An arginine on one of the target's strands offers hydrogen bonds to a binder's backbone, right beside a hydrophobic patch lying between strands and helices. The target is a DUF1330 domain-containing protein from Rhodospirillales, possibly just one domain of it, and the binder is a nanobody. Every structure and outcome here is computed, and none comes from a binding measurement.

Target sequence: MSAYMIFDVRRGDDRDAMKPYGEKVMSTLEPYGGKIIAASDDVVVREGDWDFDRILIVEFPSMEAAQAWYDSPEYQEILPIRLKANSDQMVIVDGLSAD

Starting nanobody: QVQLVESGGGLVQAGGSLRLSCAASGRIFDLYSTGWFRQAQGKEREFVATIIWLNGKTYYTNSVKGRFTISRDDATNTVYLQMNSLKPEDTAIYYCAASSDWWYSDPEEEDDYSYWGQGTQVTVSS

Backbone model:
Amino acid sequence: MSAYMIFDVRRGDDRDAMKPYGEKVMSTLEPYGGKIIAASDDVVVREGDWDFDRILIVEFPSMEAAQAWYDSPEYQEILPIRLKANSDQMVIVDGLSAD
Amino acid sequence: QVQLVESGGGLVQAGGSLRLSCAASGRIFDLYSTGWFRQAQGKEREFVATIIWLNGKTYYTNSVKGRFTISRDDATNTVYLQMNSLKPEDTAIYYCAASSDWWYSDPEEEDDYSYWGQGTQVTVSS
């Protein structure tokens, strides 16, 4: 059963601070089967008072894989860069079984 | 860790066409975007066009819309810029650029591109 990480990315004024994270994060996903399936600035708000900048959606083969990635030494090394520099928010949700 | 090699520049008469190529090698599966910037003599480098590898979405500066077309070939990891109806004002060094930052890069922002080619000269004679 796939799991989906949904990332509400906030691109602030200090883009240089985030470059080390942006350059490394993809390589941390691959061993855990993480694959970006959406990455868009063209978020269409149909209802509600949402103020999105960029949404990323990452598909993992399981919730266990997604959490193992988050807790991995490789990701934990770069995670402080994102947490200090930005106010991004992220959740992971179980997918339906089928795929 | 990504290398970009441009080709296809040259001299062309106004109204003519050229096709630029940018071949990417190295850690290419991490690339978010690849595109083109240009710098005319005495001017600042400016955005021309870029394409997003994941979904093929394209971005163009206004002065080239309808004349230039950016495209990609996933099998060869090559991005093309088809330049039609060329004008003397298009004369510049054209640089291929790429970003591996899926989170924060803006496709049109020069400072968000980390990998750059050597540049290829395009000269449009009147």

Residues are numbered sequentially along each chain, without an antibody numbering scheme. The arginine is target R54, which bonds to the backbone of binder W102, W103 and S105 in CDR3. Those two tryptophans and binder Y104 cover the hydrophobic patch, while binder K57 and D112 form salt bridges with target D42 and R15.

Each mutant carries one or more replacements in the binder and is compared with the incumbent, the best design so far.

## Mutant 1

Q: What does R27H/L54F do in CDR1 and CDR2?

A: The mutant is predicted to bind worse. Binder R27 had no lasting contact, and binder L54 rested on target A38. The mutant cannot be placed reliably on the target, so contacts offer no explanation.

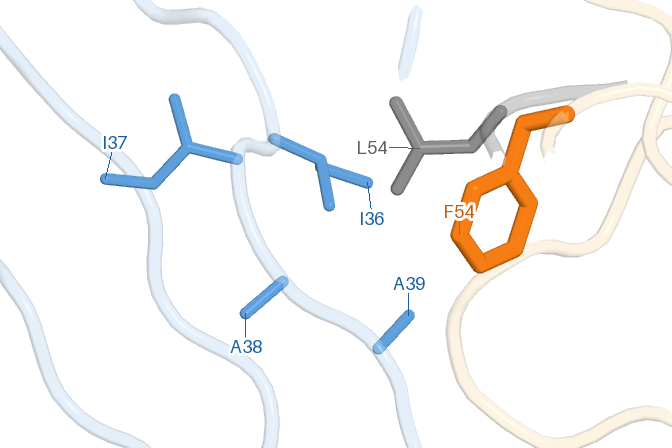
L54F near target I36, I37, A38 and A39, with the old side chain gray, the new one orange and target residues blue. Here and below, any dashes link polar atoms that lie close in one sampled model; some don't hold up in repeat predictions, and the text doesn't count them.

## Mutant 2

Q: How does R27F/S100Q fare?

A: It is predicted to bind worse. Binder position 27 still makes no stable contact, and glutamine at 100 only grazes target G22, as serine did. Binder Y104 gains a hydrogen bond to target N86, but CDR3 loses contacts with target D88, R11 and R15. Either replacement could be responsible.

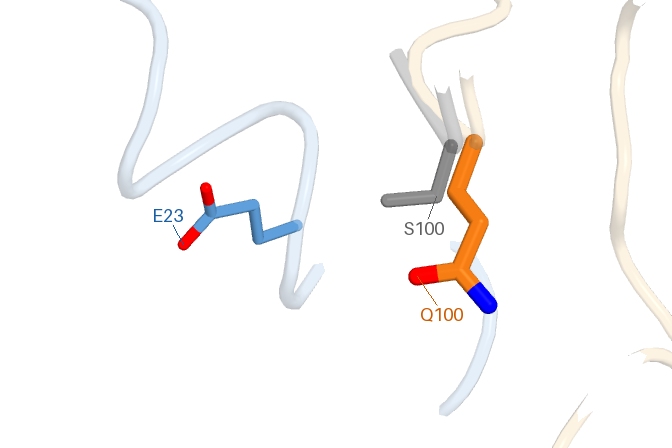
S100Q beside target E23.

## Mutant 3

Q: What follows from K57R/W103F?

A: Predicted binding is about the same. Arginine preserves the salt bridge to target D42. The smaller phenylalanine keeps target F7, V25 and L56 and the backbone bond to R54, while giving up Y21 and I36. A plain aromatic ring seems adequate here, though the replacements could offset each other.

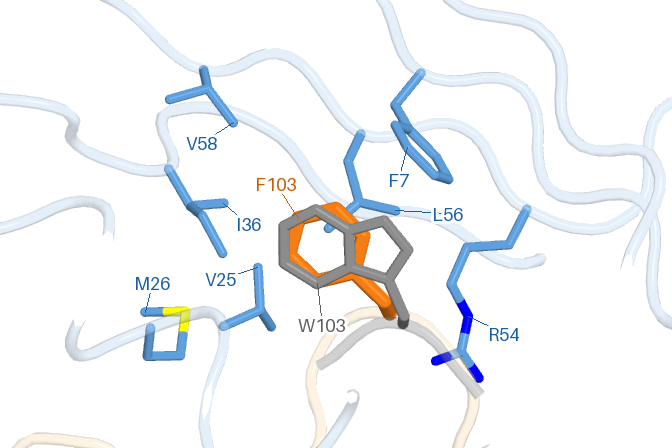
W103F among target F7, V25, I36, R54 and L56.

## Mutant 4

Q: What happens when D30I/D101L swaps two acids for hydrophobic residues?

A: The prediction is essentially unchanged, although the binder shifts. Binder position 30 moves from the edge of target M26 onto E23, and 101 moves from target G22 to M18 and K19. New polar bonds to target D41 and E23 may balance what the tryptophans lose at target R54, F7 and I36.

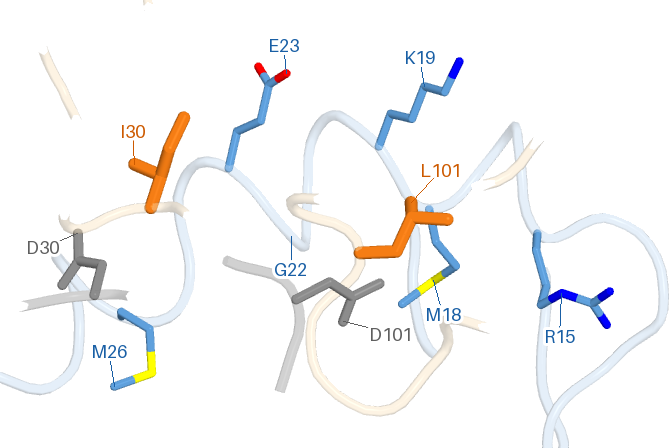
D101L and D30I near target M18, K19, G22, E23 and M26.

## Mutant 5

Q: What is the effect of Y32F/K57R?

A: This pair is predicted to bind worse. Binder Y32 lay against target R54 and binder K57 paired with target D42, but the mutant has no dependable pose. Since mutant 3 accommodated K57R, the missing tyrosine hydroxyl is the likelier cause, though it is not tested alone.

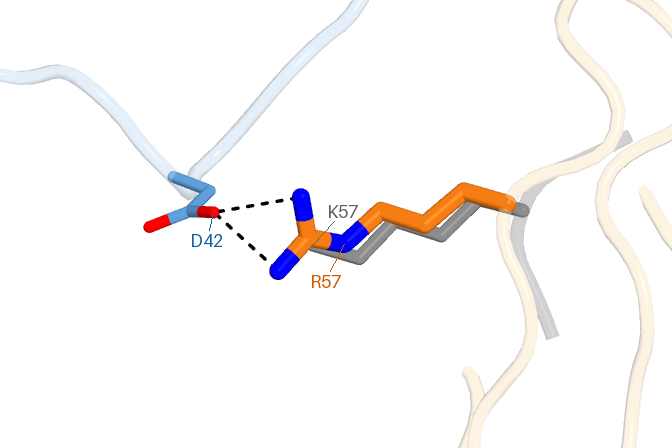
K57R beside target D42.

## Mutant 6

Q: What does W102H do on its own?

A: It is predicted to bind about as well as the incumbent. Histidine retains target M26, I36 and the backbone bond to R54, but no longer reaches A39. CDR3 contacts with target R11 and R15 also lapse. A smaller flat ring apparently covers the essentials.

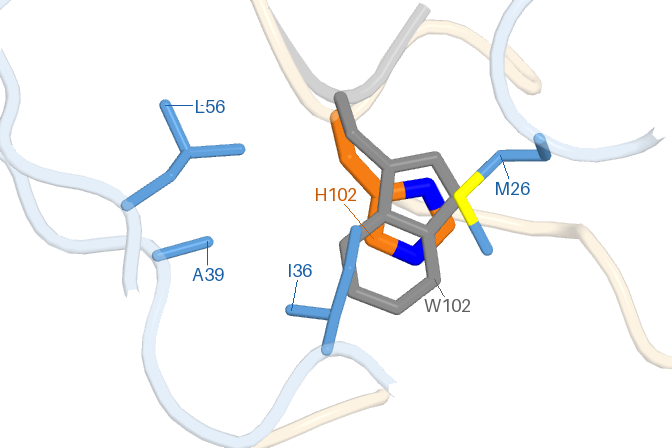
W102H with target M26, I36, A39 and L56.

## Mutant 7

Q: How does S100I, in CDR3, compare?

A: The mutant is predicted to bind better. Serine only brushed target G22, whereas isoleucine settles against target E23. Its branched side chain probably covers the carbon stem of that glutamate, outweighing the lost contact between binder E109 and target R15. S100I is carried forward in the new incumbent.

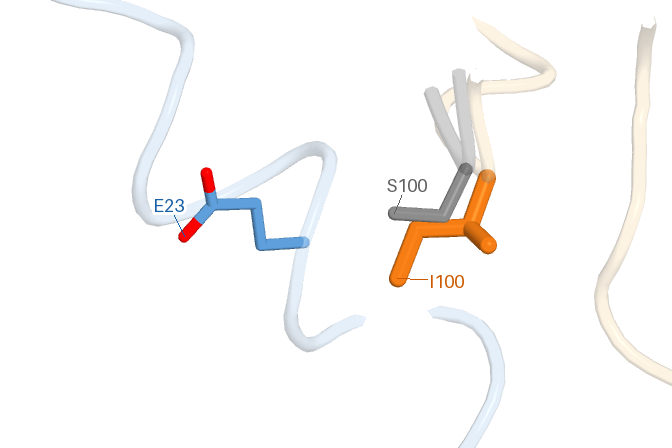
S100I beside target E23.

## Mutant 8

Q: What comes of R27K/D101S?

A: The pair is predicted to bind worse. In the incumbent, binder R27 now hydrogen-bonds to the backbone of target E23, and lysine fails to maintain this. Binder position 101 leaves target G22 and merely skims R54. Despite new contacts elsewhere, binder W102 loses target M26 and binder W103 loses its bond to target R54, suggesting a displaced loop.

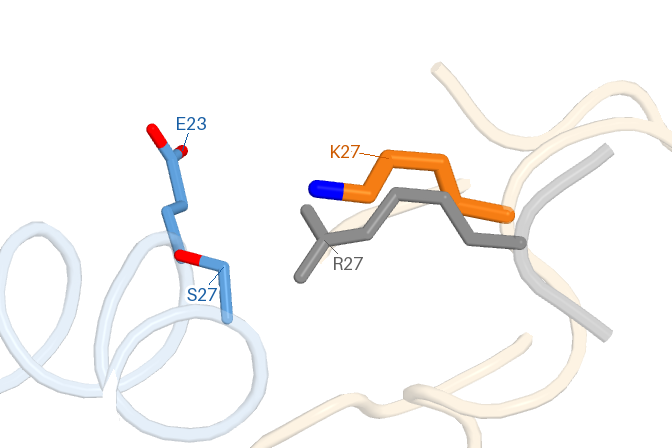
R27K near target E23 and S27.

## Mutant 9

Q: Where does Y32S/W102L lead?

A: It is predicted to bind much worse. Serine loses binder Y32's light touch on target A39 and R54. Leucine keeps target I36 and the backbone bond to R54, but loses M26 and A39. Binder S105 also lets go of target R54. Removing both rings may leave CDR3 poorly supported.

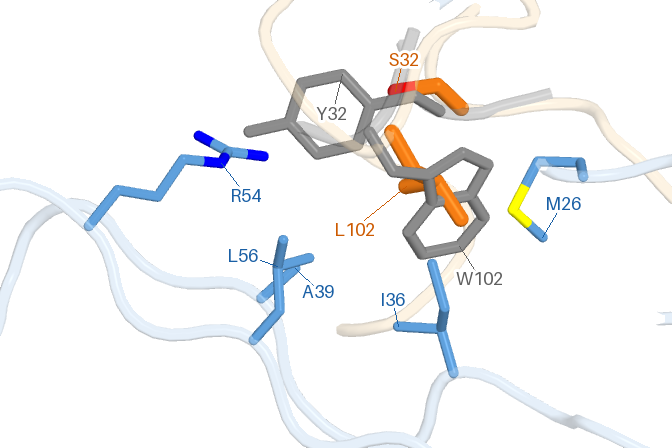
W102L and Y32S near target M26, I36, A39 and R54.

## Mutant 10

Q: What does D30V/W103Y change?

A: The mutant is predicted to bind worse. Valine touches target M26 just as aspartate did. Tyrosine at 103 leaves target F7, V25, I36 and L56 for V9, M18 and R82, and neighboring binder Y104 loses target V9 and Y21. The hydroxyl may suit the hydrophobic pocket poorly, although D30V could contribute.

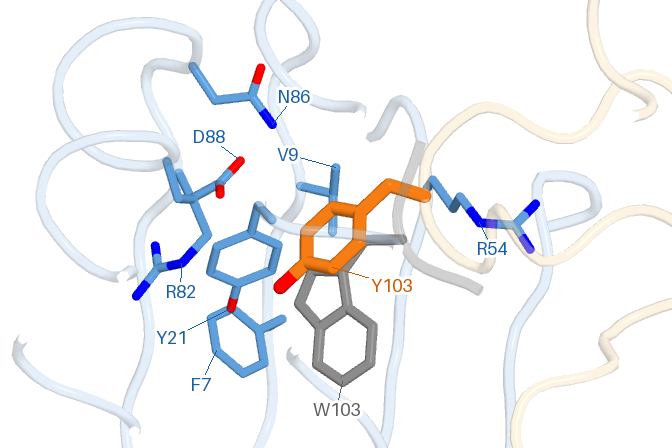
W103Y among target F7, V9, Y21, R54 and R82.

## Mutant 11

Q: What about S114F, late in CDR3?

A: This mutant is predicted to bind worse. Serine donated a hydrogen bond to target E23, while phenylalanine only lies against it. A bulky ring that cannot bond is probably a poor neighbor for the charged tip of this glutamate.

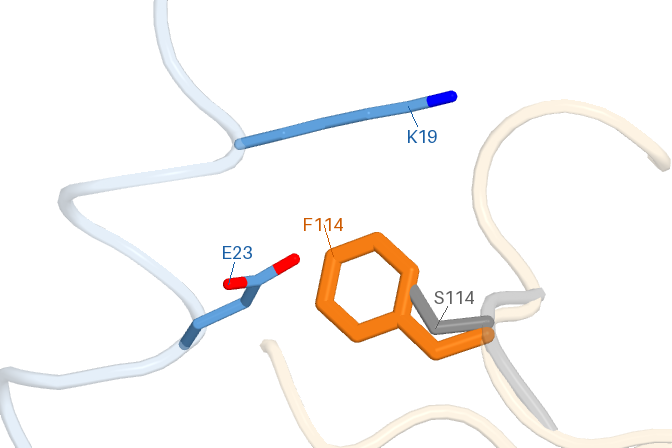
S114F near target K19 and E23.

## Mutant 12

Q: How does Y32F/W102L perform?

A: It is predicted to bind much worse. Binder Y32 grazed target A39 and R54, and binder W102 covered target M26, I36 and A39. No trustworthy pose emerges for the mutant. Both replacements have appeared in earlier losing pairs, but neither is ever tested alone.

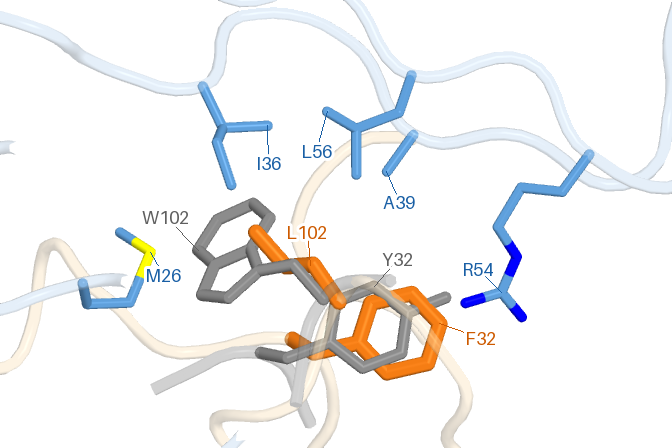
W102L and Y32F with target M26, I36, A39 and R54.

## Mutant 13

Q: What results from Y32R/L54Y?

A: The pair is predicted to bind much worse. The new arginine forms a salt bridge with target D41 but sits close to positive target R54. Tyrosine at binder 54 gives up target A38 and scarcely reaches A39. Binder D111 also approaches negative target D16. Repulsion and lost packing plausibly outweigh the bridge.

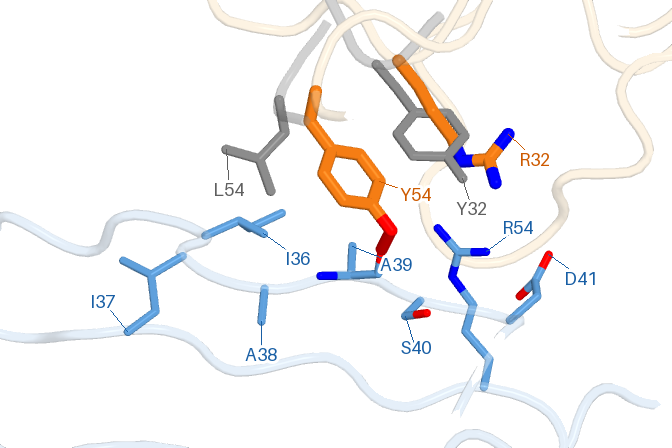
L54Y and Y32R near target A38, A39, D41 and R54.

## Mutant 14

Q: What happens in CDR3 with Y104I/E109D?

A: The mutant is predicted to bind better. Isoleucine gives up tyrosine's contacts with target V9, Y21, R82 and D88, but fits against R11, R15 and M18 and bonds to R11 through its backbone. Aspartate turns a glancing contact with target R15 into a salt bridge.

Binder W103 extends to target M18 and R82, perhaps using vacated room, while binder S114 loses its bond to target E23. Both replacements enter the incumbent and share the credit.

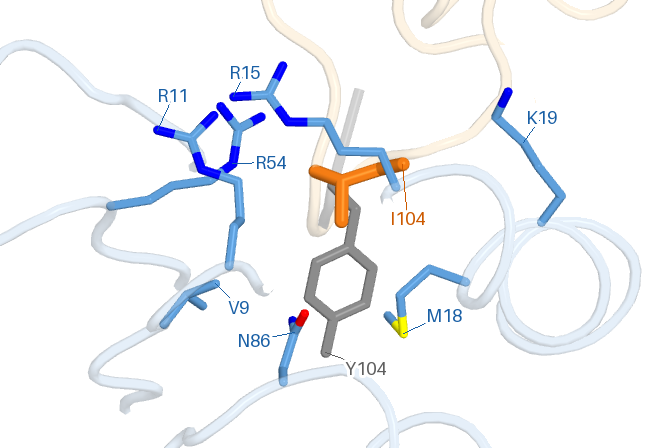
Y104I among target V9, R11, R15 and M18.

## Mutant 15

Q: How does D30Y/W102H compare?

A: It is predicted to bind worse. Tyrosine keeps target M26 and adds target S27 and a hydrogen bond to target E30, while histidine retains the tryptophan's partners. These contacts do not explain the decline. W102H was neutral alone, which casts suspicion on D30Y, but that was in an earlier incumbent.

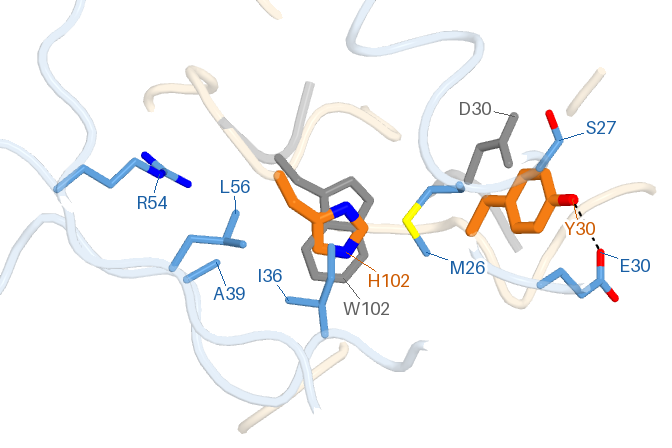
W102H and D30Y near target M26, S27, E30, I36 and A39.

## Mutant 16

Q: What does S105A/D111S do?

A: This pair is predicted to bind better. Binder 105 still bonds to target R54 and binder 111 to target K19, both through the backbone, so the contacts give no reason for the gain. Smaller side chains may ease the loop's fit or reduce the cost of shedding water. Both replacements are carried forward.

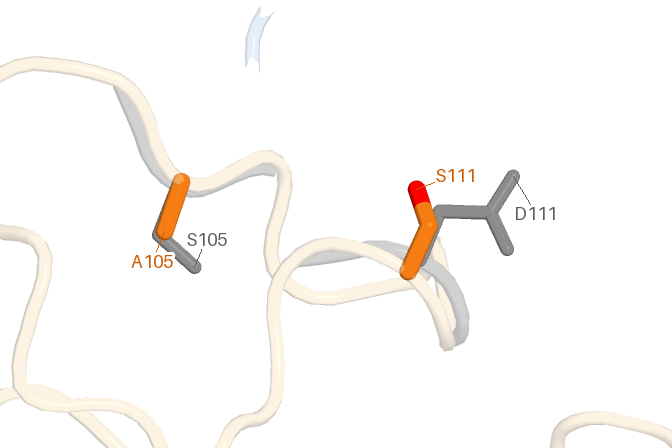
S105A and D111S, with no target residue close enough to be drawn.

## Mutant 17

Q: What is the outcome of D30G/I104V?

A: The mutant is predicted to bind worse. Glycine hardly reaches target M26, where aspartate rested. Valine keeps isoleucine's contacts with target R11, R15 and M18, but binder D101 loses target K19. Looser packing or a more flexible CDR1 could be responsible.

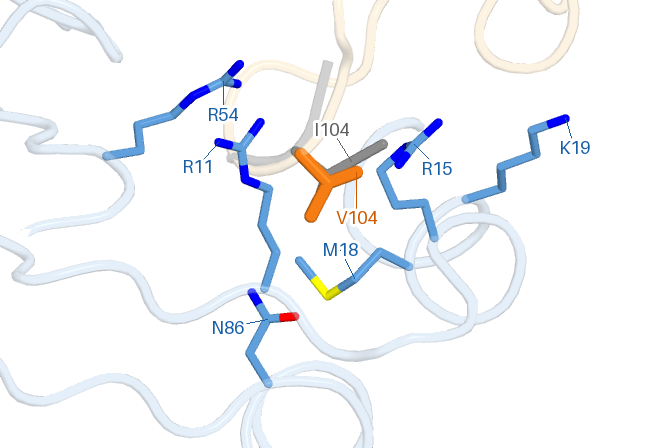
I104V among target R11, R15, M18 and K19.

## Mutant 18

Q: What does A105W do?

A: It is predicted to bind worse. The backbone bond to target R54 disappears, and tryptophan only skims target R11, R15, D41 and R54. Binder I100, D101 and W103 lose target G22, K19 and I36, respectively. The large ring probably pushes CDR3 out of place.

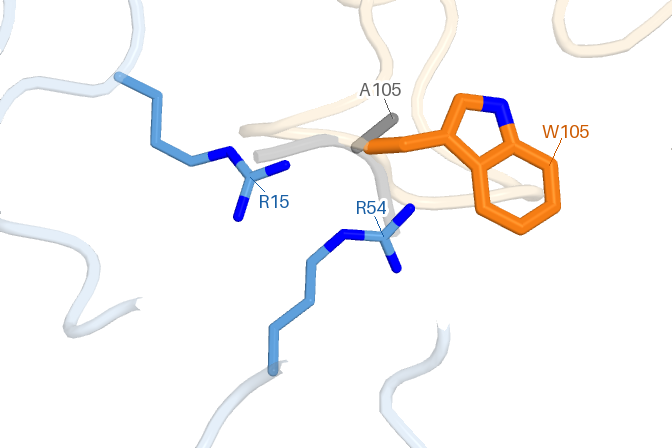
A105W near target R15 and R54.

## What this target wants

The best design is mutant 16, carrying S100I/Y104I/S105A/E109D/D111S. It is predicted to bind much better than the start, with a confidently modelled interface.

Final nanobody: QVQLVESGGGLVQAGGSLRLSCAASGRIFDLYSTGWFRQAQGKEREFVATIIWLNGKTYYTNSVKGRFTISRDDATNTVYLQMNSLKPEDTAIYYCAASIDWWIADPEDESDYSYWGQGTQVTVSS

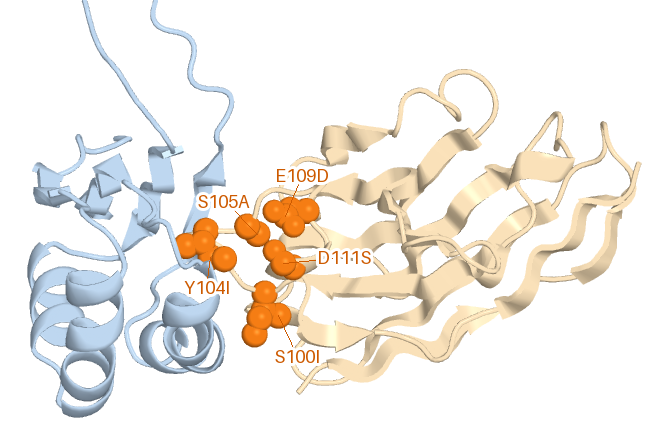
The final complex, with the target pale blue, the binder pale orange and side chains that differ from the start as orange spheres.

The predictions favor an aromatic core in CDR3. Binder W102 covers target M26, I36 and A39, and binder W103 fills the pocket around target F7, Y21, V25 and L56. Histidine at 102 and phenylalanine at 103 can be tolerated, without a predicted gain. Beside this core, the favored residues are isoleucine at binder 100, against target G22 and E23, and at binder 104, against target R11, R15 and M18. Small residues suit binder 105 and 111, whose backbones bond to target R54 and K19.

Around the rim, the predictions favor complementary charges: binder D109 and D112 for target R15, binder K57 for target D42, and binder R27 for target E30.

They disfavor bulky rings at binder 105 and 114. With less certainty, because these changes came in pairs, they also disfavor leucine at binder 102, tyrosine at 103, aromatic rings at 54, and replacing binder Y32, particularly with a positive charge next to target R54.